The starting design is a 94-residue minibinder that sits against a LuxR family transcriptional regulator from Hyphomicrobiales, possibly just one domain of that protein.

Target sequence: MLEGAFSQIELDRLDSARTLSDVSDFVNLARDRMGLAHCIYHCPTLRGFSAANPLLLLTYNEDWVEHYKRSQYVRIDPVVHAAARSMLPIDWSKLDRTPSKVRRLFNESIDAGVGRQGLTVPIRGPVHGMWALMSITTNDTEREWSLRRDQFKKEALLLAYCVHEAVVRIQNEAPVIDFNLITRRECEALSWIAEGKTIEDVGVILGISDETVKAHLDSARSKLSALNRPHAVAKAFRMGLIY

Starting design: GPAPEAVLEGIEQRLLPFLEEQREKKREREARGEEISREEAERVVRRLDEFQYELSALRDRLKRLAAERGESPAIRELLQRVKELKEAHYPVLD

Computed backbone of the complex, before any changes:
């Protein structure tokens, strides 16, 4: 019998989620329905979050997260490195564990109760530059894992994108600056800068002076509360103002 | 089940010779200027993972005993030895 399959009722619950706590409750439900040890959602690219302080929806104790940060495991974590280069679930059992620091990372996570086996789904989008990771873990033996991992890959893909969509929707519904004040010309100027055009190039493209292009970029930067033009471009991508 | 001391001794009797074998193989490869093959490295890692799972299970059992009865000097010594064995294998493939 297929375990961890989501009913329409369960999917409706996620669709009606209004807070990140509601999504966290669904992640715990999914862990239980799929028979997992844990589920982990990680997104550093949401408004108000960063690589140093990402959104984490965890089913396990925060002590492991603190240890992971103190140890700077992100620098050597093969899951993170593989996720940057893959669109498909990353089976942890297939990762190179020859380096001693990698073996220590995995053994310490097992001892912290994270799990013996795992998959990580890299998530990209829906807006440019946004990414997240969804991981599931089990305490399966290697043999049990080999029998279950293909089904888990399918279920984890569905879970990852459903959870991510809910998180993004909730964040978009949070209070934001009224971006109707960002003009069409300001967005156009930002978009061409993001394409690598110079101020002069943008002026030619839009049929306006270099000075007017600079004014649009400075106005957009101010409206986005950005420190500089690269920061304004990054914020515009994250907010869906440009693509 | 078997007493924790006997479980630890059984793990040691299998793990320590395996580690020495791997250290000797590493020295021989280095003398020939060779790298370990991916297949051999994976085989070694799978074997080390088996030992780690056994040691972790023993550690968890010892922690439960400590929680129930207090951490006696005997339990503390066993936990320290488990920690030492878990650390011993990390450089074997470096």
């Amino acid at each position: 019998m297929l375990e961890g399959a989501f009913s329409q009722i369960e999917l409706d619950r996620l669709d009606s989620a209004r807070t990140l706590s509601d999504v966290s409750d669904f992640v715990n439900l999914a862990r239980d329905r799929m028979g997992l040890a844990h589920c982990i959602y990680h997104c550093p690219t949401l408004r108000g979050f960063s690589a140093a302080n990402p959104l984490l929806l965890l089913t396990y104790n925060e002590d492991w997260v603190e240890h992971y940060k103190r140890s700077q495991y992100v620098r050597i974590d093969p899951v993170v490195h593989a996720a940057a280069r893959s669109m498909l679930p990353i089976d942890w059992s297939k990762l190179d564990r020859t380096p001693s620091k990698v073996r220590r990372l995995f053994n310490e996570s097992i001892d912290a109760g994270v799990g013996r086996q795992g998959l990580t789904v890299p998530i990209r989008g829906p807006v440019h530059g946004m990414w997240a990771l969804m991981s599931i873990t089990t305490n399966d033996t290697e043999r049990e894992w080999s029998l279950r991992r293909d089904q888990f890959k399918k279920e984890a893909l569905l879970l990852a994108y459903c959870v991510h969509e809910a998180v993004v929707r909730i964040q978009n519904e949070a209070p934001v600056i009224d971006f109707n004040l960002i003009t069409r010309r300001e967005c156009e100027a930002l978009s061409w800068i993001a394409e690598g055009k110079t101020i002069e190039d943008v002026g030619v493209i839009l049929g306006i002076s270099d000075e007017t292009v600079k004014a649009h970029l400075d106005s957009a930067r101010s409206k986005l509360s950005a420190l500089n033009r690269p920061h304004a471009v990054a914020k515009a991508f994250r907010m869906g103002l440009i693509y | 089940g078997p007493a924790p001391e006997a479980v630890l001794e059984g793990i040691e009797q299998r793990l320590l010779p395996f580690l020495e074998e791997q250290r000797e193989k590493k020295r021989e490869r280095e003398a020939r200027g060779e790298e370990i093959s991916r297949e051999e490295a994976e085989r070694v890692v799978r074997r080390l993972d088996e030992f780690q799972y056994e040691l972790s299970a023993l550690r968890d059992r010892l922690k439960r005993l400590a929680a129930e009865r207090g951490e006696s000097p005997a339990i503390r010594e066993l936990l320290q030895r488990v920690k030492e064995l878990k650390e011993a294998h990390y450089p074997v493939l470096d």

All structures and binding effects described here are predictions, and none has been measured.

The binder meets the target with its second and third helices and its C-terminal tail. From helix 2, Val45 and Asp49 contact target Arg97, Gln52 lies against target Asn107, Tyr53 rests on target Arg116, and Ser56 and Arg59 reach target Asp111. From helix 3, Lys86 and Glu87 form salt bridges, while His89 and Tyr90 gather around target Arg103. In the tail, Leu93 and Asp94 touch target Thr98 and Ser100, respectively.

Each mutant is made from the running best, initially the starting design, and is compared with it.

## E87S

Binder Glu87, on helix 3, forms a salt bridge with target Arg104. What happens when it becomes serine?

The mutation is expected to hurt. Ser87 makes no lasting contact with the target, and binder Tyr90 loses its packing against target Ser100. A short, neutral side chain probably has neither the reach nor the charge to hold the arginine.

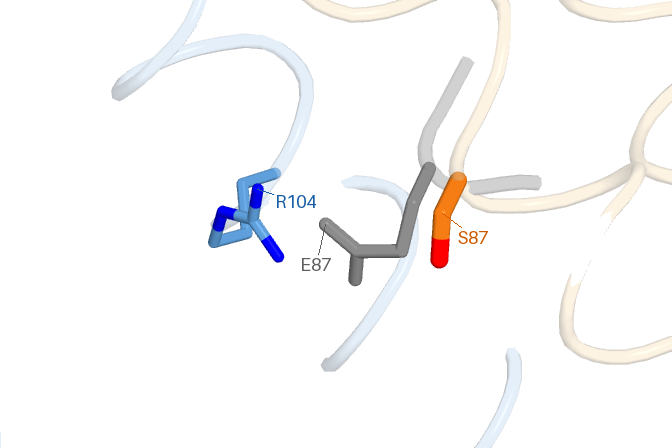
E87S beside target Arg104, with the old side chain in gray, the new one in orange and the target in blue. In every panel, a dashed line is a polar contact in that particular model; the text goes by what most predictions agree on, which may be fewer bonds.

## Y90D

On helix 3, binder Tyr90 lies against target Ser100, Arg103 and Arg104, with a backbone hydrogen bond to Arg103 and another hydrogen bond to Asn107. How does aspartate fare here?

The modelled interface deteriorates sharply, and the binder can no longer be placed reliably on the target. Although an acid might seem suited to two arginines, its charge apparently cannot replace the broad surface of the ring.

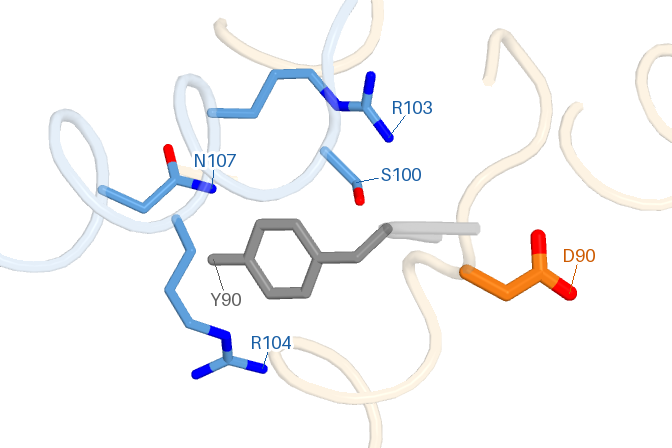
Y90D with target Ser100, Arg103, Arg104 and Asn107.

## Y53E

Binder Tyr53, on helix 2, rests against target Arg116. What does glutamate do in its place?

It is expected to reduce affinity, even though Glu53 forms a salt bridge with that arginine. An aromatic ring can lie favorably along an arginine side chain, and this may be worth more than an ion pair that must compete with water.

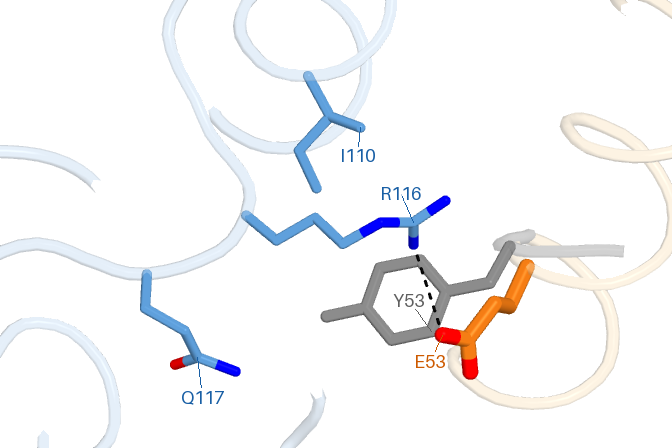
Y53E with target Ile110, Arg116 and Gln117.

## L48D

Binder Leu48, on helix 2, only grazes target Arg103. What if it becomes aspartate?

The modelled interface deteriorates. Asp48 lies against that arginine and forms a salt bridge with it, while binder Tyr90 shifts some packing from target Ser100 to Asn107. The cost of stripping water from the carboxylate may outweigh the new pairing, and aspartate also suits a helix less well than leucine.

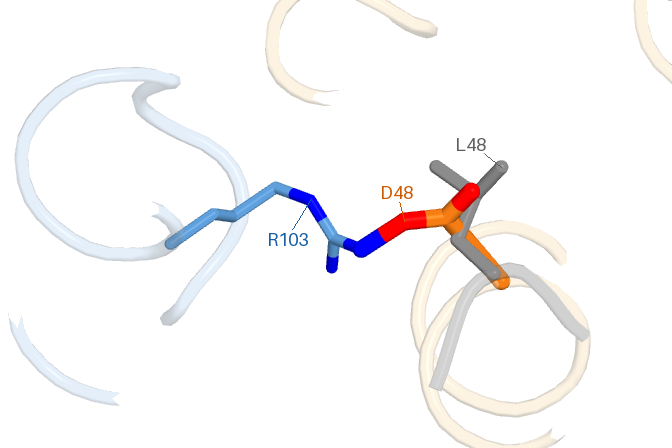
L48D beside target Arg103.

## H89S

Binder His89, on helix 3, hydrogen-bonds to target Arg103 through both backbone and side chain. How does serine compare?

The mutation is expected to help, and H89S joins the running best. Ser89 only brushes the arginine. Binder Tyr90 now packs against target Asn107, giving up its hydrogen bond there and its packing on target Ser100. A smaller neighbor may let the ring settle differently, but the contacts do not clearly explain the gain.

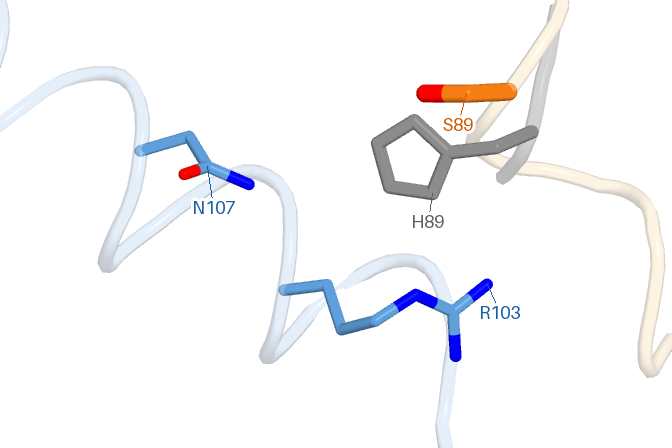
H89S with target Arg103 and Asn107.

## Y53D

Binder Tyr53 still lies against target Arg116. What happens with aspartate, the shorter acid?

This mutation is expected to hurt. Asp53 makes a salt bridge with the arginine, just as glutamate does. With acids of both lengths falling behind tyrosine, the likely lesson is that ring packing matters more here than opposite charge.

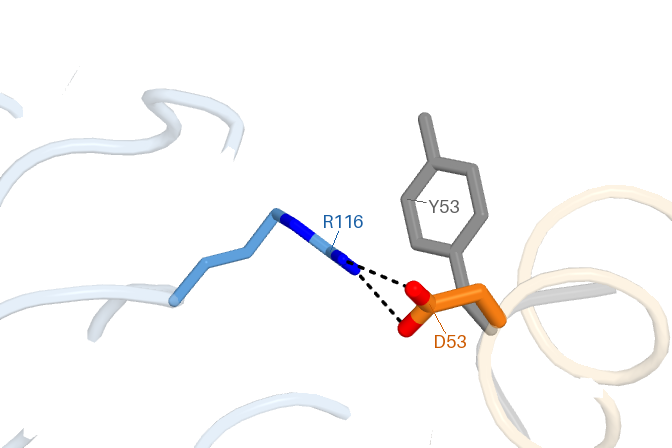
Y53D beside target Arg116.

## F51L

Binder Phe51, on helix 2, has no persistent contact with the target. What follows from changing it to leucine?

The modelled interface improves, and the running best becomes F51L/H89S. Leu51 also stays clear of the target, but binder Tyr53 gains packing against target Ile110, while binder Arg59 loses its salt bridge to target Asp111. The benefit is presumably indirect, perhaps from a change in how helix 2 sits.

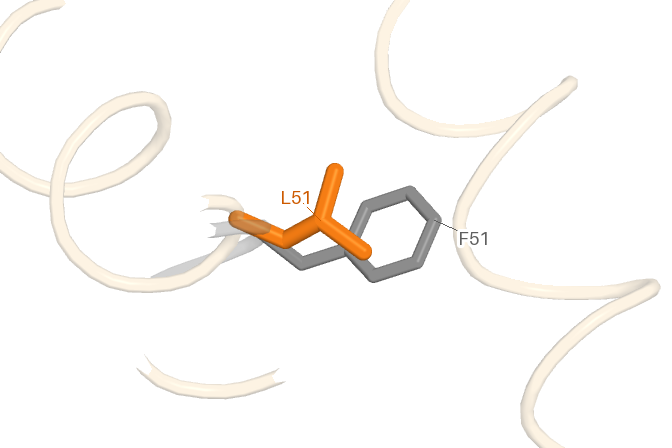
F51L, with no target residue near enough to be drawn.

## Y90H

Binder Tyr90 now packs against target Arg103, Arg104 and Asn107, with hydrogen bonds to Arg103 and Asn107. How does histidine, a smaller aromatic residue, perform?

It is expected to reduce affinity greatly. His90 keeps both hydrogen bonds and contact with both arginines, but no longer packs against the asparagine. Together with Y90D, this suggests that the position needs the full size of tyrosine as well as its hydrogen bonds.

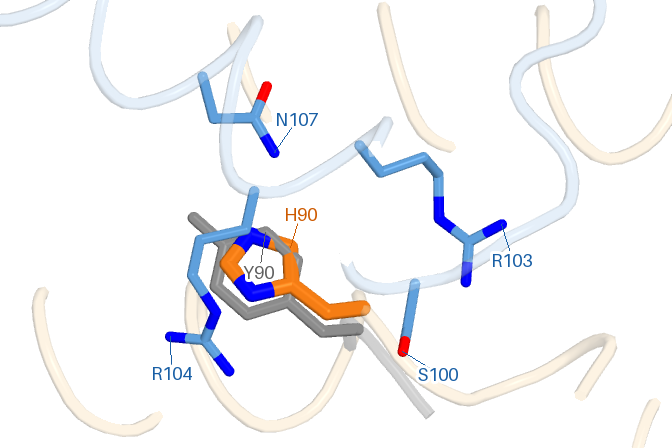
Y90H with target Ser100, Arg103, Arg104 and Asn107.

## R46Y

Binder Arg46, on helix 2, makes only glancing contact with target Glu142. What does tyrosine bring?

The modelled interface deteriorates, although Tyr46 packs against the glutamate. Arginine may supply a longer-range attraction to this acid that a neutral ring cannot replace.

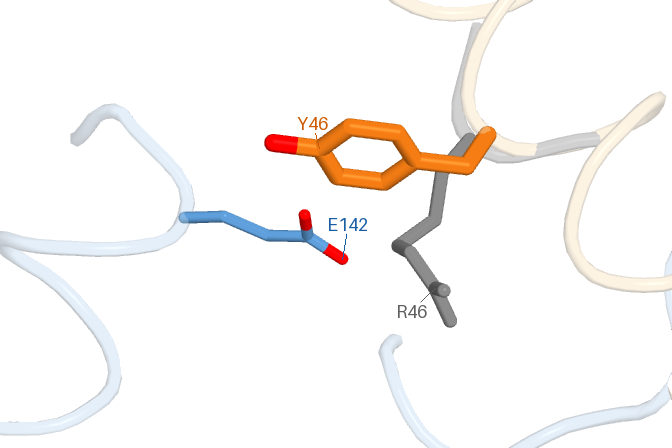
R46Y beside target Glu142.

## K86H

From helix 3, binder Lys86 hydrogen-bonds to target Asn107 and forms a salt bridge with target Asp111. What if histidine takes over?

The mutation is expected to hurt badly. His86 holds on to neither partner, and binder Tyr53 loses its packing on target Ile110, although binder Arg59 regains its bridge to target Asp111. Shorter and mostly uncharged, histidine is probably unable to do either of the lysine's jobs.

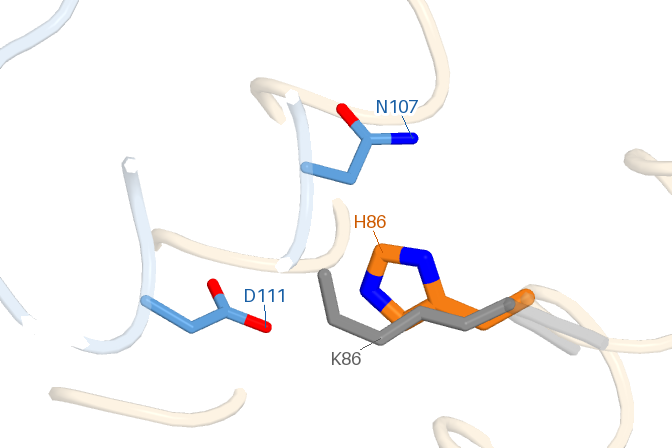
K86H with target Asn107 and Asp111.

## V45M

Binder Val45, on helix 2, nestles against target Arg97 and Arg103. How does the longer methionine fit?

The modelled interface deteriorates markedly. Met45 keeps target Arg97 but trades Arg103 for Thr98. Farther away, binder Tyr53 leaves target Ile110, and binder Glu87 comes close to the similarly charged target Glu108. These scattered changes suggest that the extra length nudges the binder out of position.

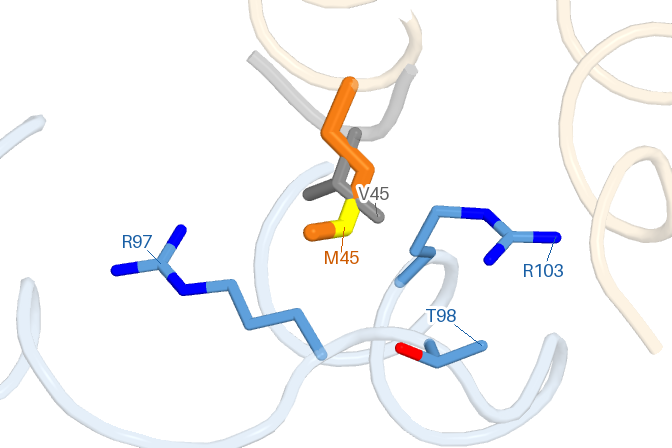
V45M with target Arg97, Thr98 and Arg103.

## D49L

Binder Asp49, on helix 2, forms a salt bridge with target Arg97. What is the effect of leucine here?

It is expected to enhance affinity, making D49L/F51L/H89S the running best. Leu49 packs against target Arg97 and Arg103. Binder Leu48 and Lys86 gain packing on target Arg103 and Asn107, respectively, and binder Arg59 recovers its bridge to target Asp111. Arginine has a hydrocarbon stem beneath its charged tip, and leucine probably benefits from covering these stems. Its preference for helices may contribute too.

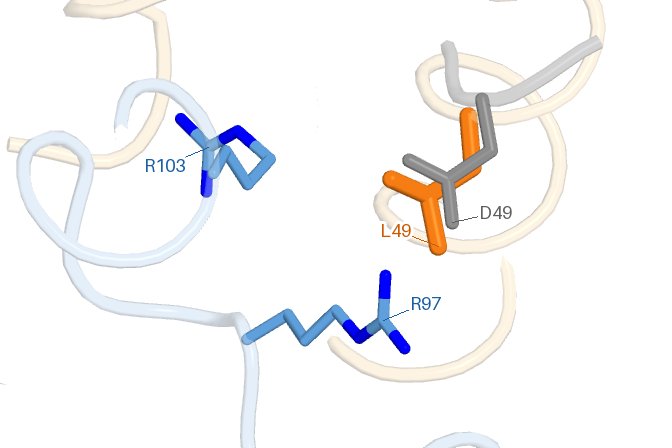
D49L with target Arg97 and Arg103.

## L93N

In the tail, binder Leu93 now makes only light contact with target Thr98 and Arg103. What happens when it becomes asparagine?

The mutation is expected to hurt considerably. Asn93 finds no stable partner, binder Leu48 loses its packing on target Arg103, and the bridge from binder Arg59 to target Asp111 breaks. Leucine's nonpolar bulk may help position the tail, since its sparse target contacts hardly account for so large an effect.

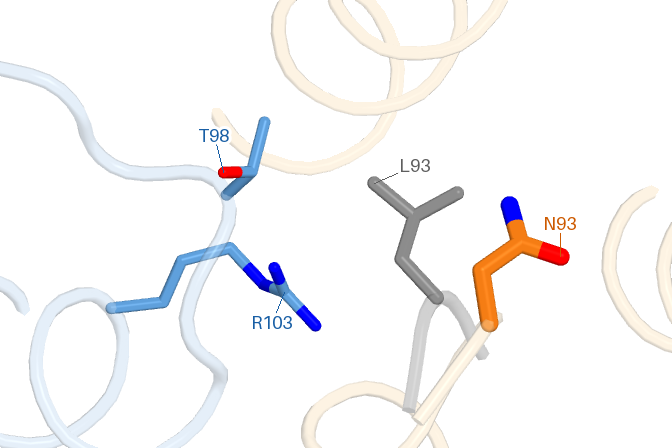
L93N with target Thr98 and Arg103.

## E87L

Binder Glu87 still pairs with target Arg104. How does leucine do beside this arginine?

The modelled interface deteriorates. Leu87 merely skims the arginine, so the salt bridge is lost with little packing in return. As both serine and leucine fall short, the negative charge seems to be what counts here.

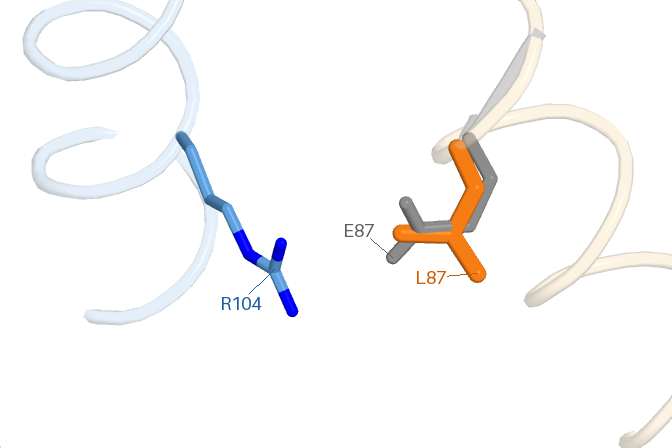
E87L beside target Arg104.

## D94N

Asp94, at the binder's C-terminus, hydrogen-bonds to target Ser100. What comes of using its neutral counterpart, asparagine?

The mutation is expected to reduce affinity substantially. Asn94 keeps the hydrogen bond and adds one to the serine's backbone, while binder Leu49 loses its packing on target Arg103. Removing a negative charge near an arginine-rich surface may be responsible, but the local contacts do not settle the matter.

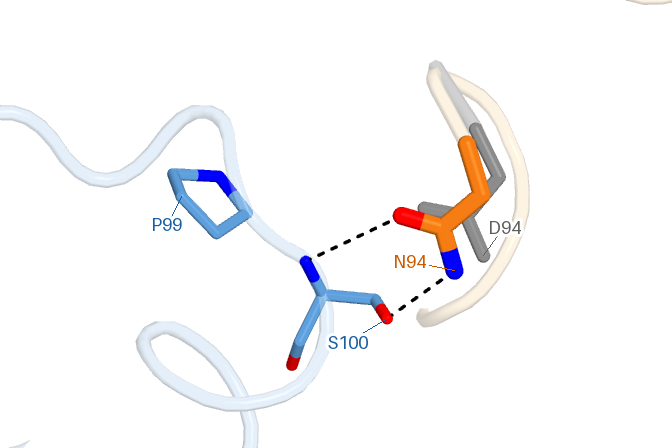
D94N with target Pro99 and Ser100.

## G1H

Gly1, at the binder's N-terminus, has no regular contact with the target. What does histidine do there?

The modelled interface is essentially unchanged, and the running best keeps glycine. His1 does not engage the target either, which probably explains the lack of effect.

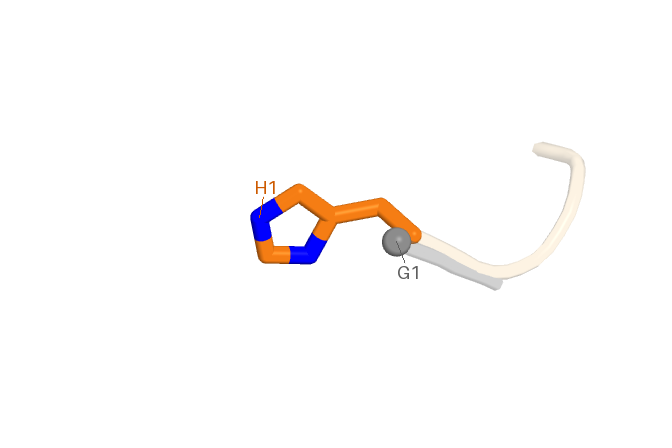
G1H, with no target residue near enough to be drawn.

## L93G

Binder Leu93 lightly touches target Thr98 and Arg103. What if glycine removes its side chain altogether?

The mutation is expected to hurt severely, and no dependable placement of the binder emerges. Glycine adds flexibility and, like asparagine, takes away nonpolar bulk, which supports the idea that leucine steadies the tail.

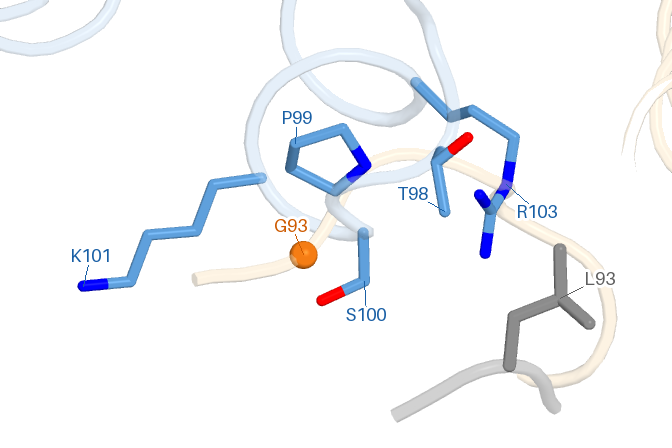
L93G laid onto the earlier design's pose, with target Thr98, Pro99, Ser100, Lys101 and Arg103.

## What the target wants

The best design overall is D49L/F51L/H89S. Its interface is predicted with confidence, and the mutations together are expected to enhance affinity greatly over the start.

Final design: GPAPEAVLEGIEQRLLPFLEEQREKKREREARGEEISREEAERVVRRLLELQYELSALRDRLKRLAAERGESPAIRELLQRVKELKEASYPVLD

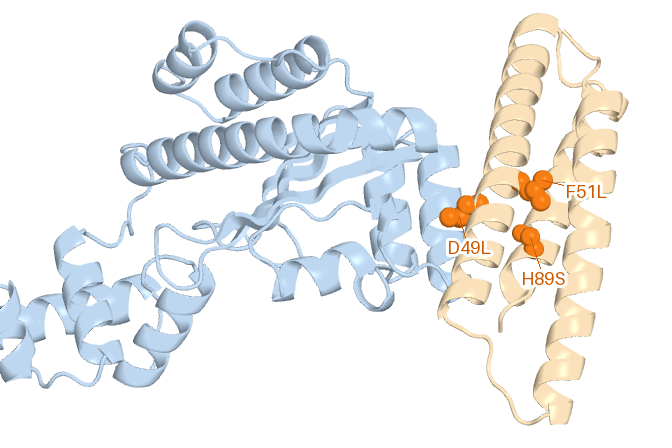
The final complex, with the target in pale blue, the binder in pale orange and the side chains of D49L/F51L/H89S as orange spheres.

The predictions favor packing against most of the target's interface arginines. On the binder, that means a compact valine at 45 and leucines at 48 and 49 around target Arg97 and Arg103, and tyrosine at 53 against target Ile110 and Arg116. Tyrosine at 90, spanning target Arg103, Arg104 and Asn107, appears especially important.

Charge is favored at particular binder positions: Lys86 for target Asn107 and Asp111, Glu87 for target Arg104, Asp94 beside target Ser100, and Arg46 near target Glu142. Binder Ser56 and Arg59 also engage target Asp111, although no mutant tests them. Binder Leu51, Ser89 and Leu93 are preferred despite little or no direct contact, possibly because they help position their neighbors.

The predictions argue against shrinking binder Tyr90, lengthening Val45, stripping Leu93 of its nonpolar side chain, or removing the favored charges. They also discourage adding an acid simply because a target arginine is close: at binder positions 48 and 53 the salt bridges form, yet the modelled interface deteriorates.